The target was D-dopachrome decarboxylase from Dermanyssoidea.

Target sequence: MPLCVLRTNLRHSAFGEDFHRLFSKCVADALNKPHEKVTVVLENEANMSRGGSKESTVWLTIESVGVFSAEKNKQISQTLRAHLRNLILVPENRVVITLRDLPKDELV

Starting minibinder sequence: STKQEDEALDALHRGVNSLRSAAINLENSPDGKSKLGQEVVAELHAAMDQAHKIHVKLDKIVNKD

Computed backbone of the complex, before any changes:
């Protein structure tokens, strides 16, 4: 069950009507998980910065059981970055992705 | 930032969202598989790529500091 938090200072207008549906599908495909098991929280208009700048920034955190490893994470992040580029306007060098593998007994 | 600068950034976002919708809808249609349909989809994506470049500059204007 992927648990996603997308934190950003992007405005409401940055997200099209279908953003939740499209992004959830992108995560499901990137992790090879069922779409119906993906949970997404969008925290837009956040008071945040990167490198001391308040220019547009995204911090995506994904937690999931049994999908993340040092070997897999590079490809997963590349796929997620490609999807994000197709869904929202944010400079490529201002996207941070953190991937956290959950022990099965911590997802209750 | 001024009201006009905020409105320009909002308009850029909405414009790109509309270009994306056009590309998705055409790709999912029967005619989207034609040679002309694929050319239009490619041109829509090229416009979105150009919008990314514009956004870098506009973002600096609106959200500096």
């Amino acid at each position: 069950m992927p648990l996603c938090v997308l934190r950003t200072n992007l405005r409401h207008s940055a997200f099209g009507e279908d953003f939740h549906r499209l992004f959830s599908k992108c995560v499901a495909d990137a992790l090879n998980k069922p779409h119906e098991k993906v949970t997404v929280v969008l925290e837009n208009e956040a008071n945040m910065s990167r490198g001391g700048s308040k220019e547009s920034t995204v911090w995506l955190t994904i937690e999931s059981v049994g999908v993340f490893s040092a070997e897999k994470n590079k490809q997963i992040s590349q796929t997620l970055r490609a999807h994000l580029r197709n869904l929202i306007l944010v400079p490529e060098n201002r996207v941070v992705i953190t991937l956290r593998d959950l022990p099965k007994d911590e997802l209750v | 930032s001024t009201k006009q600068e905020d409105e320009a950034l909002d308009a850029l976002h909405r414009g790109v969202n509309s270009l994306r919708s056009a590309a998705i809808n055409l790709e999912n249609s029967p005619d989207g598989k034609s040679k002309l349909g694929q050319e239009v989809v490619a041109e829509l994506h090229a416009a979105m790529d150009q919008a990314h470049k514009i956004h870098v500059k506009l973002d600096k204007i609106v959200n500096k500091d």

Every structure and binding outcome described here was computed, not measured.

## Trial 1: G37A, N63D

Both mutations fell in the binder's second helix. Gly37 had no lasting contact with the target, and Asn63 only grazed target Arg11, Lys54, Glu55 and Ser56.

Predicted binding was essentially unchanged, so the starting design remained the running best. Asp63 hydrogen-bonded to the backbone of target Lys54 and Glu55, and binder His55 gained a hydrogen bond to target Ser56. Repulsion between the new carboxylate and Glu55 may have offset these gains.

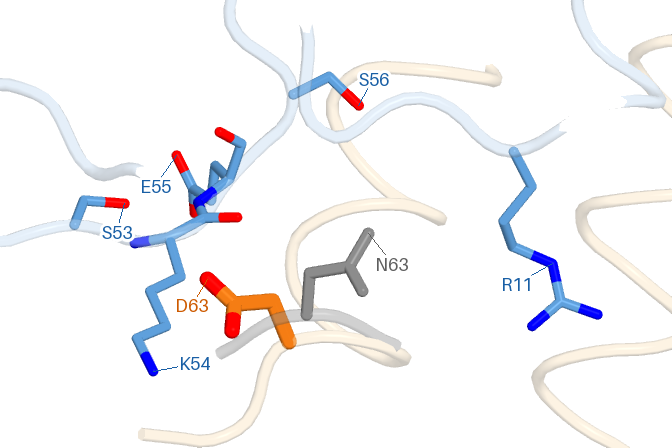
N63D near target Lys54, Glu55 and Ser56, with the old side chain gray, the new one orange and target residues blue. These views use one predicted model apiece and draw its polar contacts as dashes; the text follows the consensus of the predictions, so the two can differ.

## Trial 2: R20D, H55F

Arg20, in the binder's first helix, lay against target Asn86 and Leu87 and hydrogen-bonded to their backbone. His55, in the second, touched target Leu89.

The calculation strongly disfavored the pair and yielded no reliable complex. Aspartate is short and cannot donate hydrogen bonds to backbone carbonyls as arginine does, a plausible cause, although H55F may have contributed.

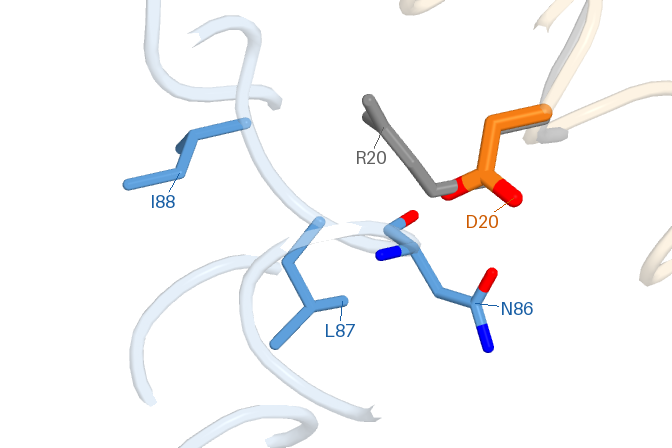
R20D near target Asn86, Leu87 and Ile88, with the variant overlaid on the earlier pose.

## Trial 3: S1D, H13L

Ser1, at the binder's tip, brushed target Arg11, while His13 in the first helix nestled against target Ser13, Ala14 and Leu89.

Computed binding went down sharply, and the binder could not be placed with confidence. Leucine may fit this partly polar patch less well than a flat, polar histidine ring, but its effect was not separated from that of S1D.

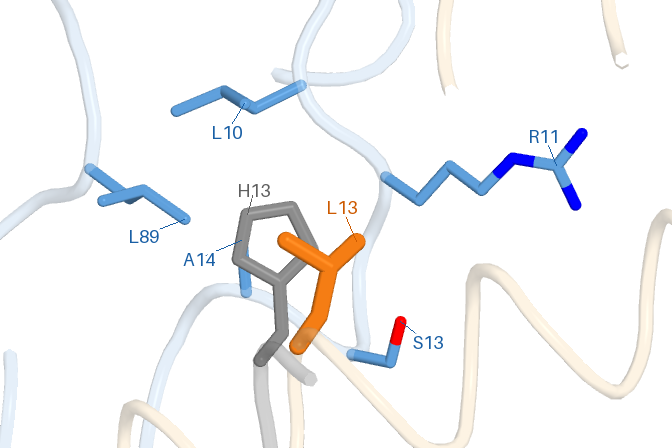
H13L beside target Ser13, Ala14 and Leu89.

## Trial 4: V16F, N63D

Val16, in the binder's first helix, reached only Leu89 on the target. Binder Asn63 made glancing contacts with target Arg11 and the loop around Glu55.

Predicted binding was much stronger, and this design became the running best, carrying both mutations forward. Phe16 spread across target Asn86, Leu87, Ile88 and Leu89, while Asp63 sat against target Glu55 despite their like charges. Binder His55 gained a hydrogen bond to target Ser56, and binder Asp6 lost its backbone hydrogen bond to target Arg11. A large ring can bury more nonpolar surface than valine. That is the likelier explanation, since N63D came with no gain in trial 1, though neither mutation was tested alone.

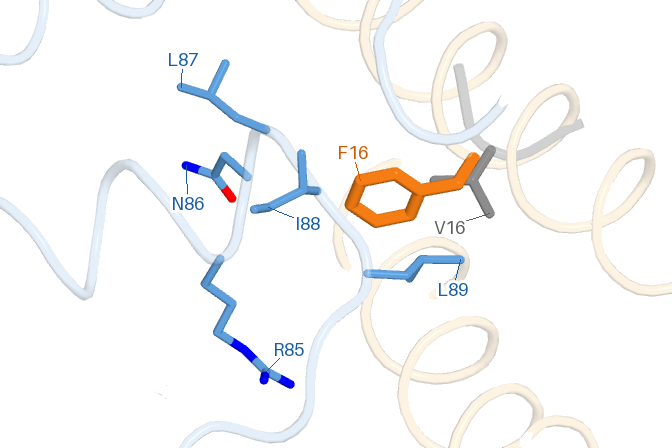
V16F beside the target stretch from Arg85 to Leu89.

## Trial 5: D6M, F16R, A51P, D59A

Binder Phe16 covered target Asn86 through Leu89, and binder Asp59 hydrogen-bonded to the side chain and backbone of target Ser56. Binder Asp6 and Ala51 just reached target Arg11 and Leu89, respectively.

The predicted effect was strongly negative, with no dependable placement of the binder. Several causes were plausible: arginine put a charge where the aromatic ring had been, proline tends to break helices, and an alanine side chain cannot hydrogen-bond.

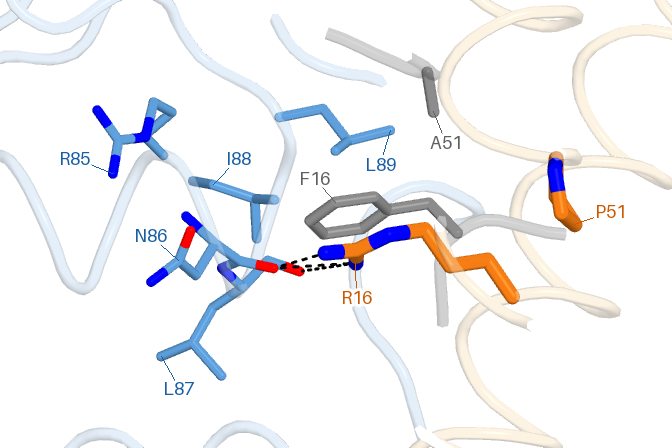
F16R and A51P with target Arg85 through Leu89.

## Trial 6: M48L, H52L, H55W, K60Y

Along the binder's second helix, Met48 touched target Asn86 and Lys60 formed a salt bridge with target Glu55. Binder His52 and His55 both met target Leu89, hydrogen-bonding to the target's Arg85 backbone and Ser56, respectively.

This set was heavily disfavored by the calculation, and the binding geometry was uncertain. Replacing polar partners with greasier or bulkier side chains probably sacrificed specific interactions.

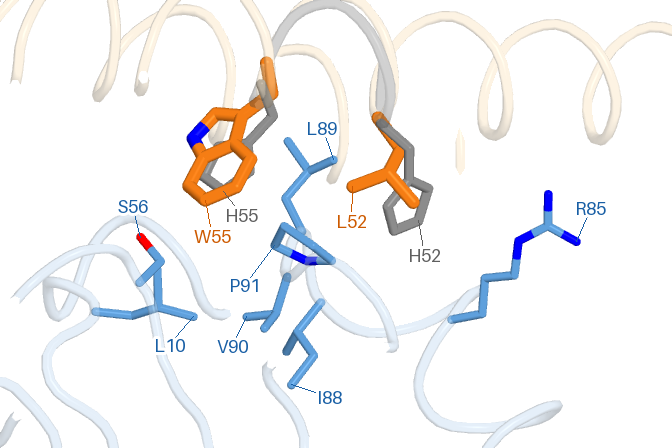
H55W and H52L near target Ser56, Arg85 and Leu89.

## Trial 7: I24S, L36E, G37A, H45K

Ile24, in the binder's first helix, rested on target Leu22. In the second helix, Leu36 and Gly37 had no persistent target contact, and His45 skimmed target Asn86.

Computed binding went up, and all four mutations passed into the new running best. None of the new side chains held a stable target contact, although binder Arg20 regained its packing against target Asn86. The contacts did little to explain the gain. Alanine favors helices more than glycine does, and charged residues suit exposed surfaces, so the benefit may have been indirect.

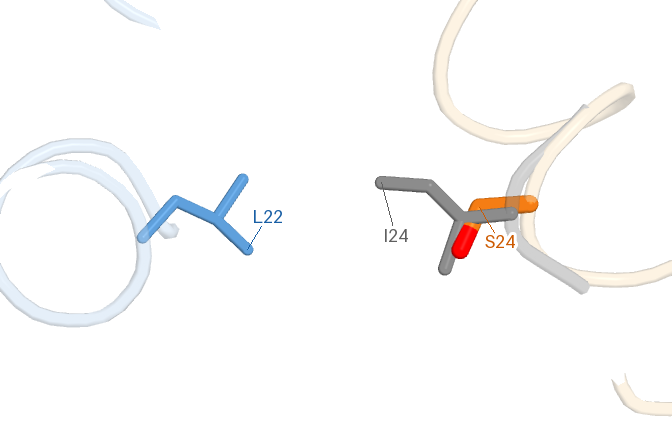
I24S beside target Leu22.

## Trial 8: D10Y, F16T

Asp10, in the binder's first helix, formed a salt bridge with target Arg11 and a hydrogen bond with target Ser13. Binder Phe16 lay over target Asn86 through Leu89.

Predicted binding was far weaker, and no trustworthy complex emerged. Tyrosine lacks the charge for a salt bridge, and threonine covers much less surface than phenylalanine, so either could have been responsible.

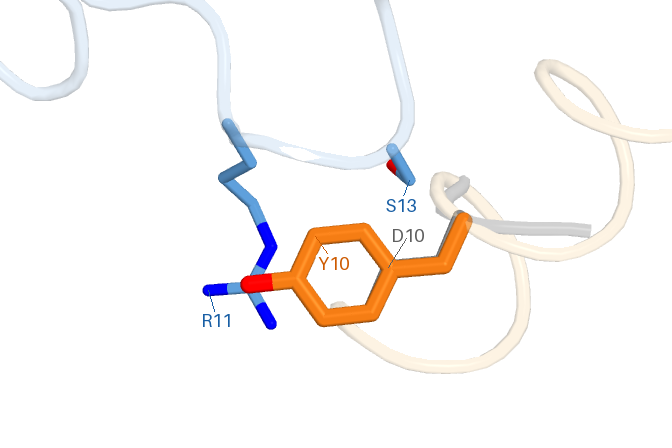
D10Y near target Arg11 and Ser13, with the variant superimposed on the earlier pose.

## Trial 9: D10V, R20A, A51M, H55K

Binder Asp10, Arg20 and His55 made polar contacts with the target's Arg11, Leu87 backbone and Ser56, respectively. Binder Ala51 scarcely reached target Leu89.

Computed binding fell steeply, leaving the binder's position unresolved. Valine and alanine cannot replace charged, hydrogen-bonding side chains, which may have loosened the first helix, though the second-helix mutations could also have mattered.

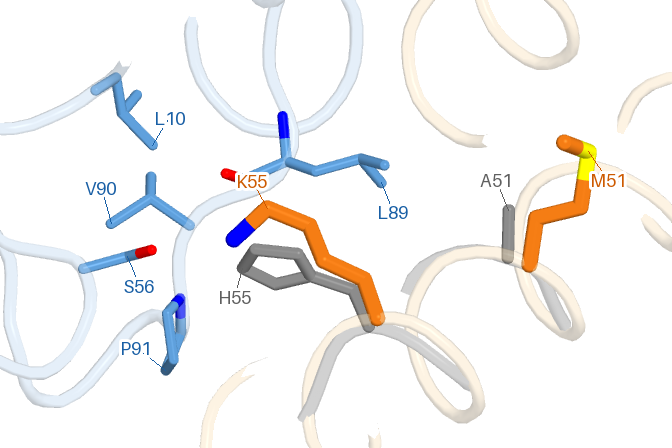
H55K and A51M near target Ser56 and Leu89, with the variant overlaid on the earlier pose.

## Trial 10: F16L, R20D

Binder Phe16 and Arg20, a helical turn apart, shared the target surface at Asn86 and Leu87, with the ring extending to Ile88 and Leu89.

The pair had a large negative predicted effect, and the binder shifted. Leu16 only grazed target Asn86 and Leu89, while Asp20 hydrogen-bonded to target His83 and Asn86. Other hydrogen bonds appeared, including one from binder Asn25 to target Lys25, but binder Asp10 lost target Arg11 and Ser13. The new polar contacts apparently could not replace the original fit.

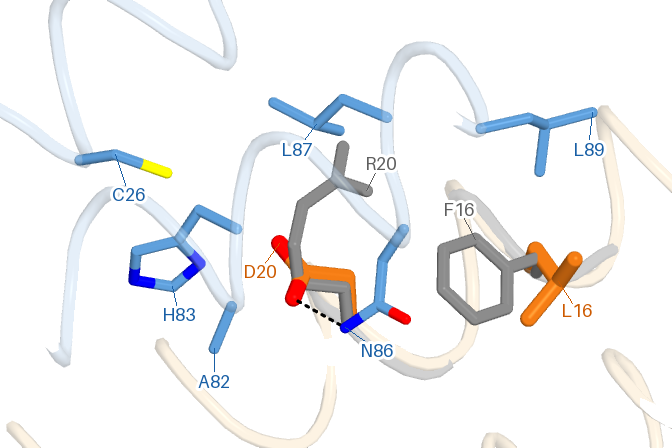
R20D and F16L near target His83, Asn86 and Leu89, with the old binder overlaid on the new pose.

## Trial 11: F16Y, R20K, D49Y, A51V

Binder Phe16 and Arg20 gripped the target around Leu87. In the second helix, Asp49 formed a salt bridge with target Arg85, and Ala51 lightly touched target Leu89.

The calculation disfavored this variant by a wide margin and gave no convincing arrangement. D49Y removed a complementary charge. Even the conservative changes may have hurt, since tyrosine adds a hydroxyl that is costly to bury and lysine lacks arginine's broad hydrogen-bonding group.

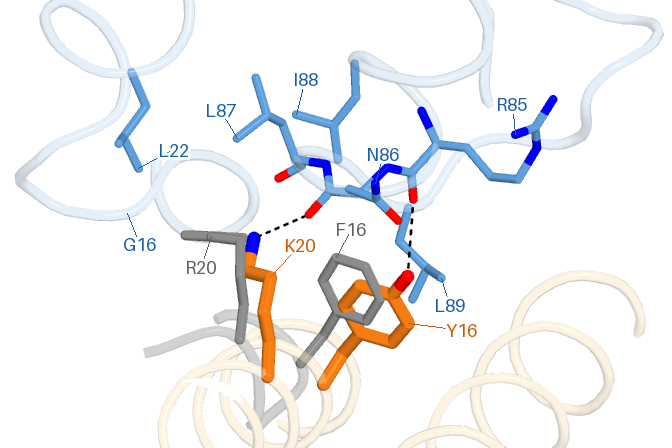
F16Y and R20K near target Leu22 and Asn86 through Leu89.

## Trial 12: L12K, K60L

Leu12, in the binder's first helix, leaned on target Leu89, and binder Lys60 paired with target Glu55.

Predicted binding became much weaker. Lys12 still met target Leu89, but Leu60 had no lasting target contact. The lost salt bridge, the cost of placing a charge beside a hydrophobic side chain, or both could explain the drop.

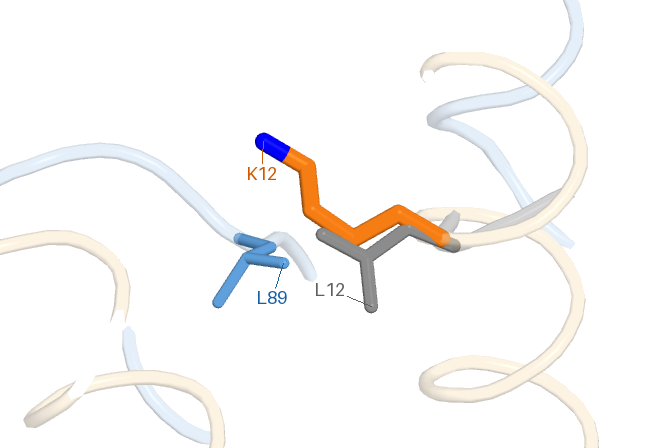
L12K beside target Leu89.

## Trial 13: D6Q, L12I, H13F, H55L

Binder Asp6 touched target Arg11. Binder Leu12, His13 and His55 clustered around target Leu89, with His55 also hydrogen-bonding to target Ser56.

Computed binding dropped a long way, and the modelled complex was unreliable. The cluster may need particular shapes and some polarity, which hydrophobic replacements would not necessarily supply.

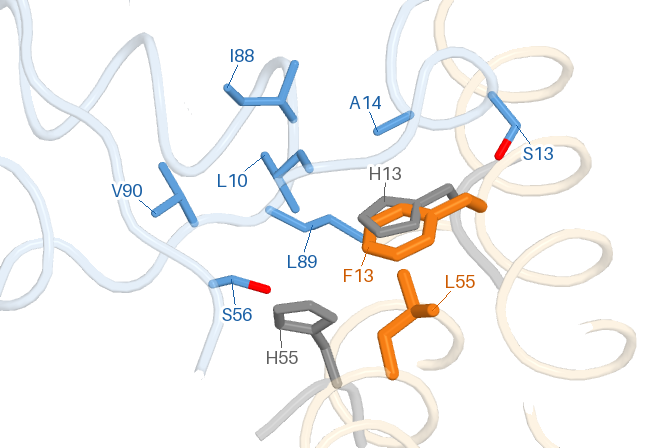
H13F and H55L near target Ser13, Ser56 and Leu89.

## Trial 14: L12M, R20Q, D59N, D63I

Binder Leu12 contacted target Leu89, and binder Arg20 lay along target Asn86 and Leu87. Binder Asp59 and Asp63 touched target Glu55, with Asp59 also hydrogen-bonding to target Ser56.

The predicted effect was severely negative, and the binder adopted a different pose. Gln20 now hydrogen-bonded to target Ser56, and Asn59 to the backbone of target Asn86 and Leu87, so these positions had traded partners. Met12 and Ile63 made only glancing contacts. The original charged residues may have helped set the orientation.

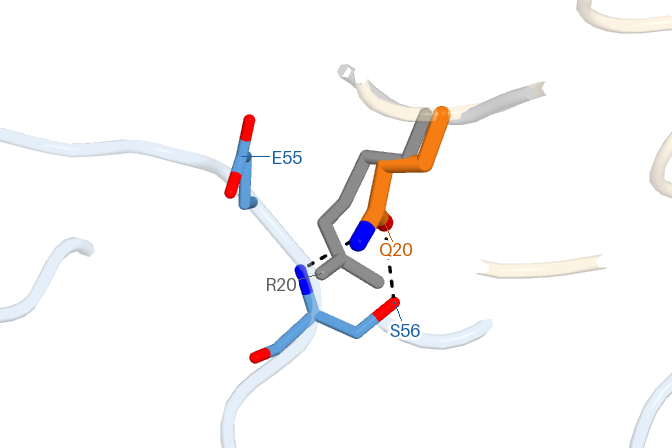
R20Q near target Glu55 and Ser56, with the old binder superimposed on the new pose.

## Trial 15: L12R, H13W, F16Y, R20E

In the binder's first helix, Leu12, His13 and Phe16 all met target Leu89, while Arg20 hydrogen-bonded to the target's Leu87 backbone.

Predicted binding was far weaker, with no well-defined pose. Added charge and bulk around target Leu89 could have spoiled the packing, and glutamate could not stand in for arginine as a hydrogen-bond donor.

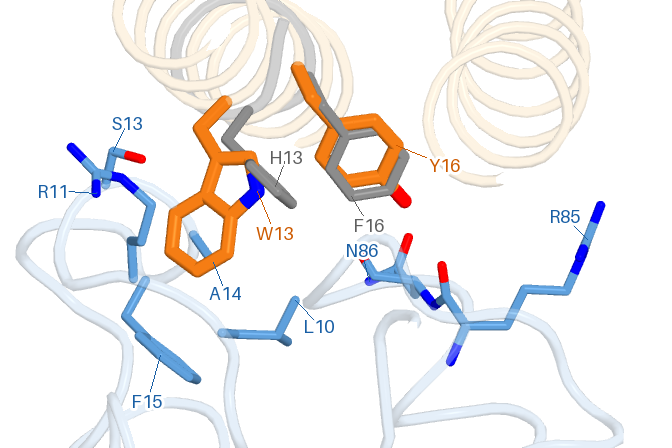
H13W and F16Y near target Ser13, Ala14 and Asn86, with the variant overlaid on the earlier pose.

## Trial 16: D10Q, H13V, H55W, D59S

Binder Asp10 paired with target Arg11, and binder His13 touched target Ser13, Ala14 and Leu89. Binder His55 and Asp59 both hydrogen-bonded to target Ser56.

These mutations were strongly disfavored by the calculation, and their contacts could not be read reliably. Losing the carboxylates may have weakened the polar attachments, while valine and tryptophan may have underfilled and overfilled the histidine sites.

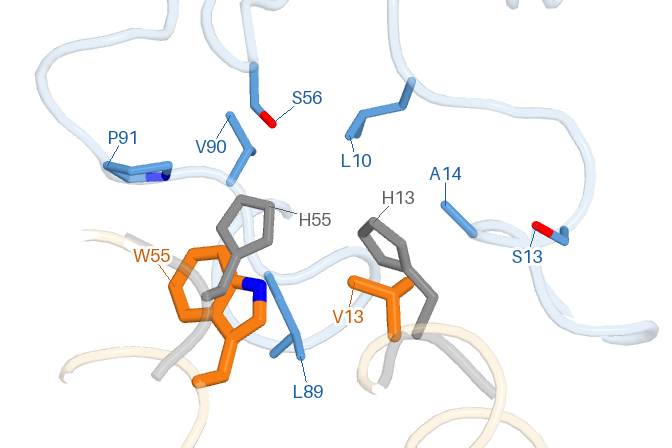
H55W and H13V near target Ala14, Ser56 and Leu89.

## Trial 17: D10T, N17A, D59E, D63K

In the binder's first helix, Asp10 engaged target Arg11 and Ser13, and Asn17 hydrogen-bonded to that serine's backbone. Binder Asp59 held target Ser56, and binder Asp63 sat beside target Glu55.

Computed binding went down markedly. Thr10 touched target Ser13 without the former polar bonds, and Ala17 lost contact. Glu59 kept a hydrogen bond to target Ser56 but not to its backbone, while Lys63 only skimmed the target. Binder Leu9 gained contact with target Arg11, but binder His55 and Lys60 lost their polar links. Together, these losses probably outweighed any relief from repulsion near target Glu55.

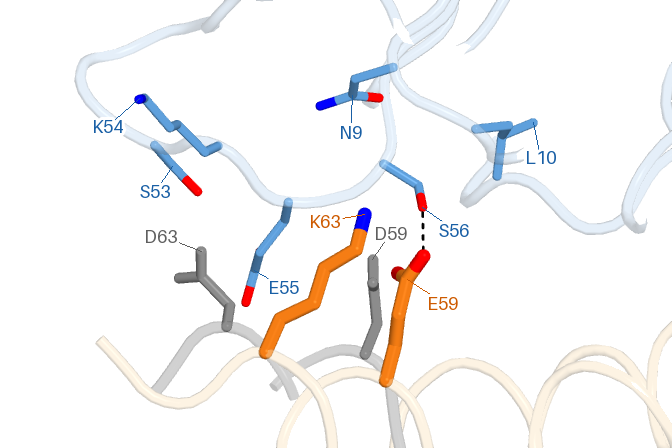
D59E and D63K near target Lys54, Glu55 and Ser56.

## Trial 18: N17D, D63G

Binder Asn17 hydrogen-bonded to the target's Ser13 backbone, and binder Asp63 rested against target Glu55.

Predicted binding was weaker. Asp17 merely brushed target Gly16 and Glu17, Gly63 made no stable contact, and binder Arg20 lost its packing against target Asn86 and its hydrogen bond to the Leu87 backbone. Aspartate lacks asparagine's donor group, and glycine may fray a helix end, so either could have contributed.

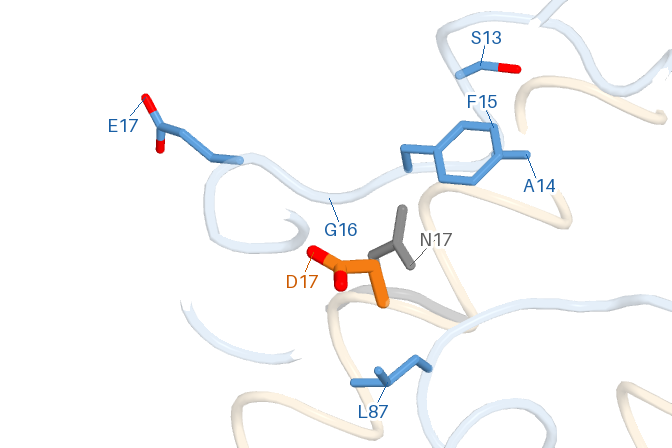
N17D near target Ser13, Gly16 and Glu17.

## What this target wants from a binder

The best design overall came from trial 7 and carried V16F, I24S, L36E, G37A, H45K and N63D. Its interface was confidently modelled, and its predicted binding was much stronger than that of the starting design.

Final sequence: STKQEDEALDALHRGFNSLRSAASNLENSPDGKSKEAQEVVAELKAAMDQAHKIHVKLDKIVDKD

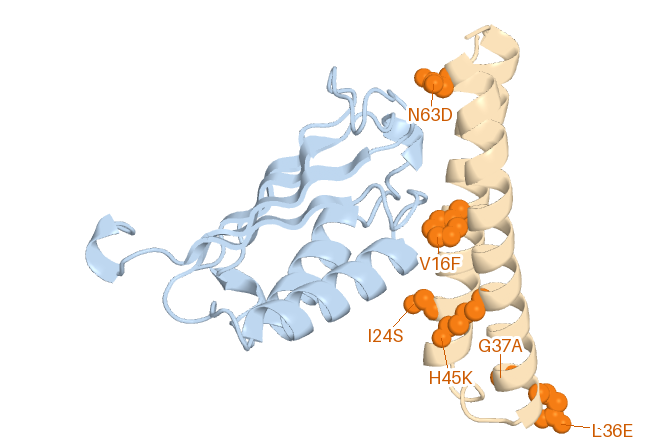
The final complex, with the target pale blue, the binder pale orange and side chains that differ from the start as orange spheres.

The predictions favored a snug cluster around target Leu89: phenylalanine at binder position 16, spanning target Asn86 through Leu89, with leucine at 12 and histidines at 13, 52 and 55.

Around that cluster, they favored complementary charges, with binder Asp10, Asp49 and Lys60 facing target Arg11, Arg85 and Glu55, respectively. They also favored hydrogen bonds to the target backbone, from binder Asn17, Arg20, His52 and Asp59 to target Ser13, Leu87, Arg85 and Ser56, in that order. Polar or helix-friendly substitutions were accommodated at the rim and away from the interface.

The calculations disfavored variants that shrank binder Phe16 or made it more polar, replaced Arg20 or the clustered histidines, put charge beside target Leu89, or removed salt bridges. Because mutations always came in groups, these are patterns to avoid, and the cost of each alone remains an inference.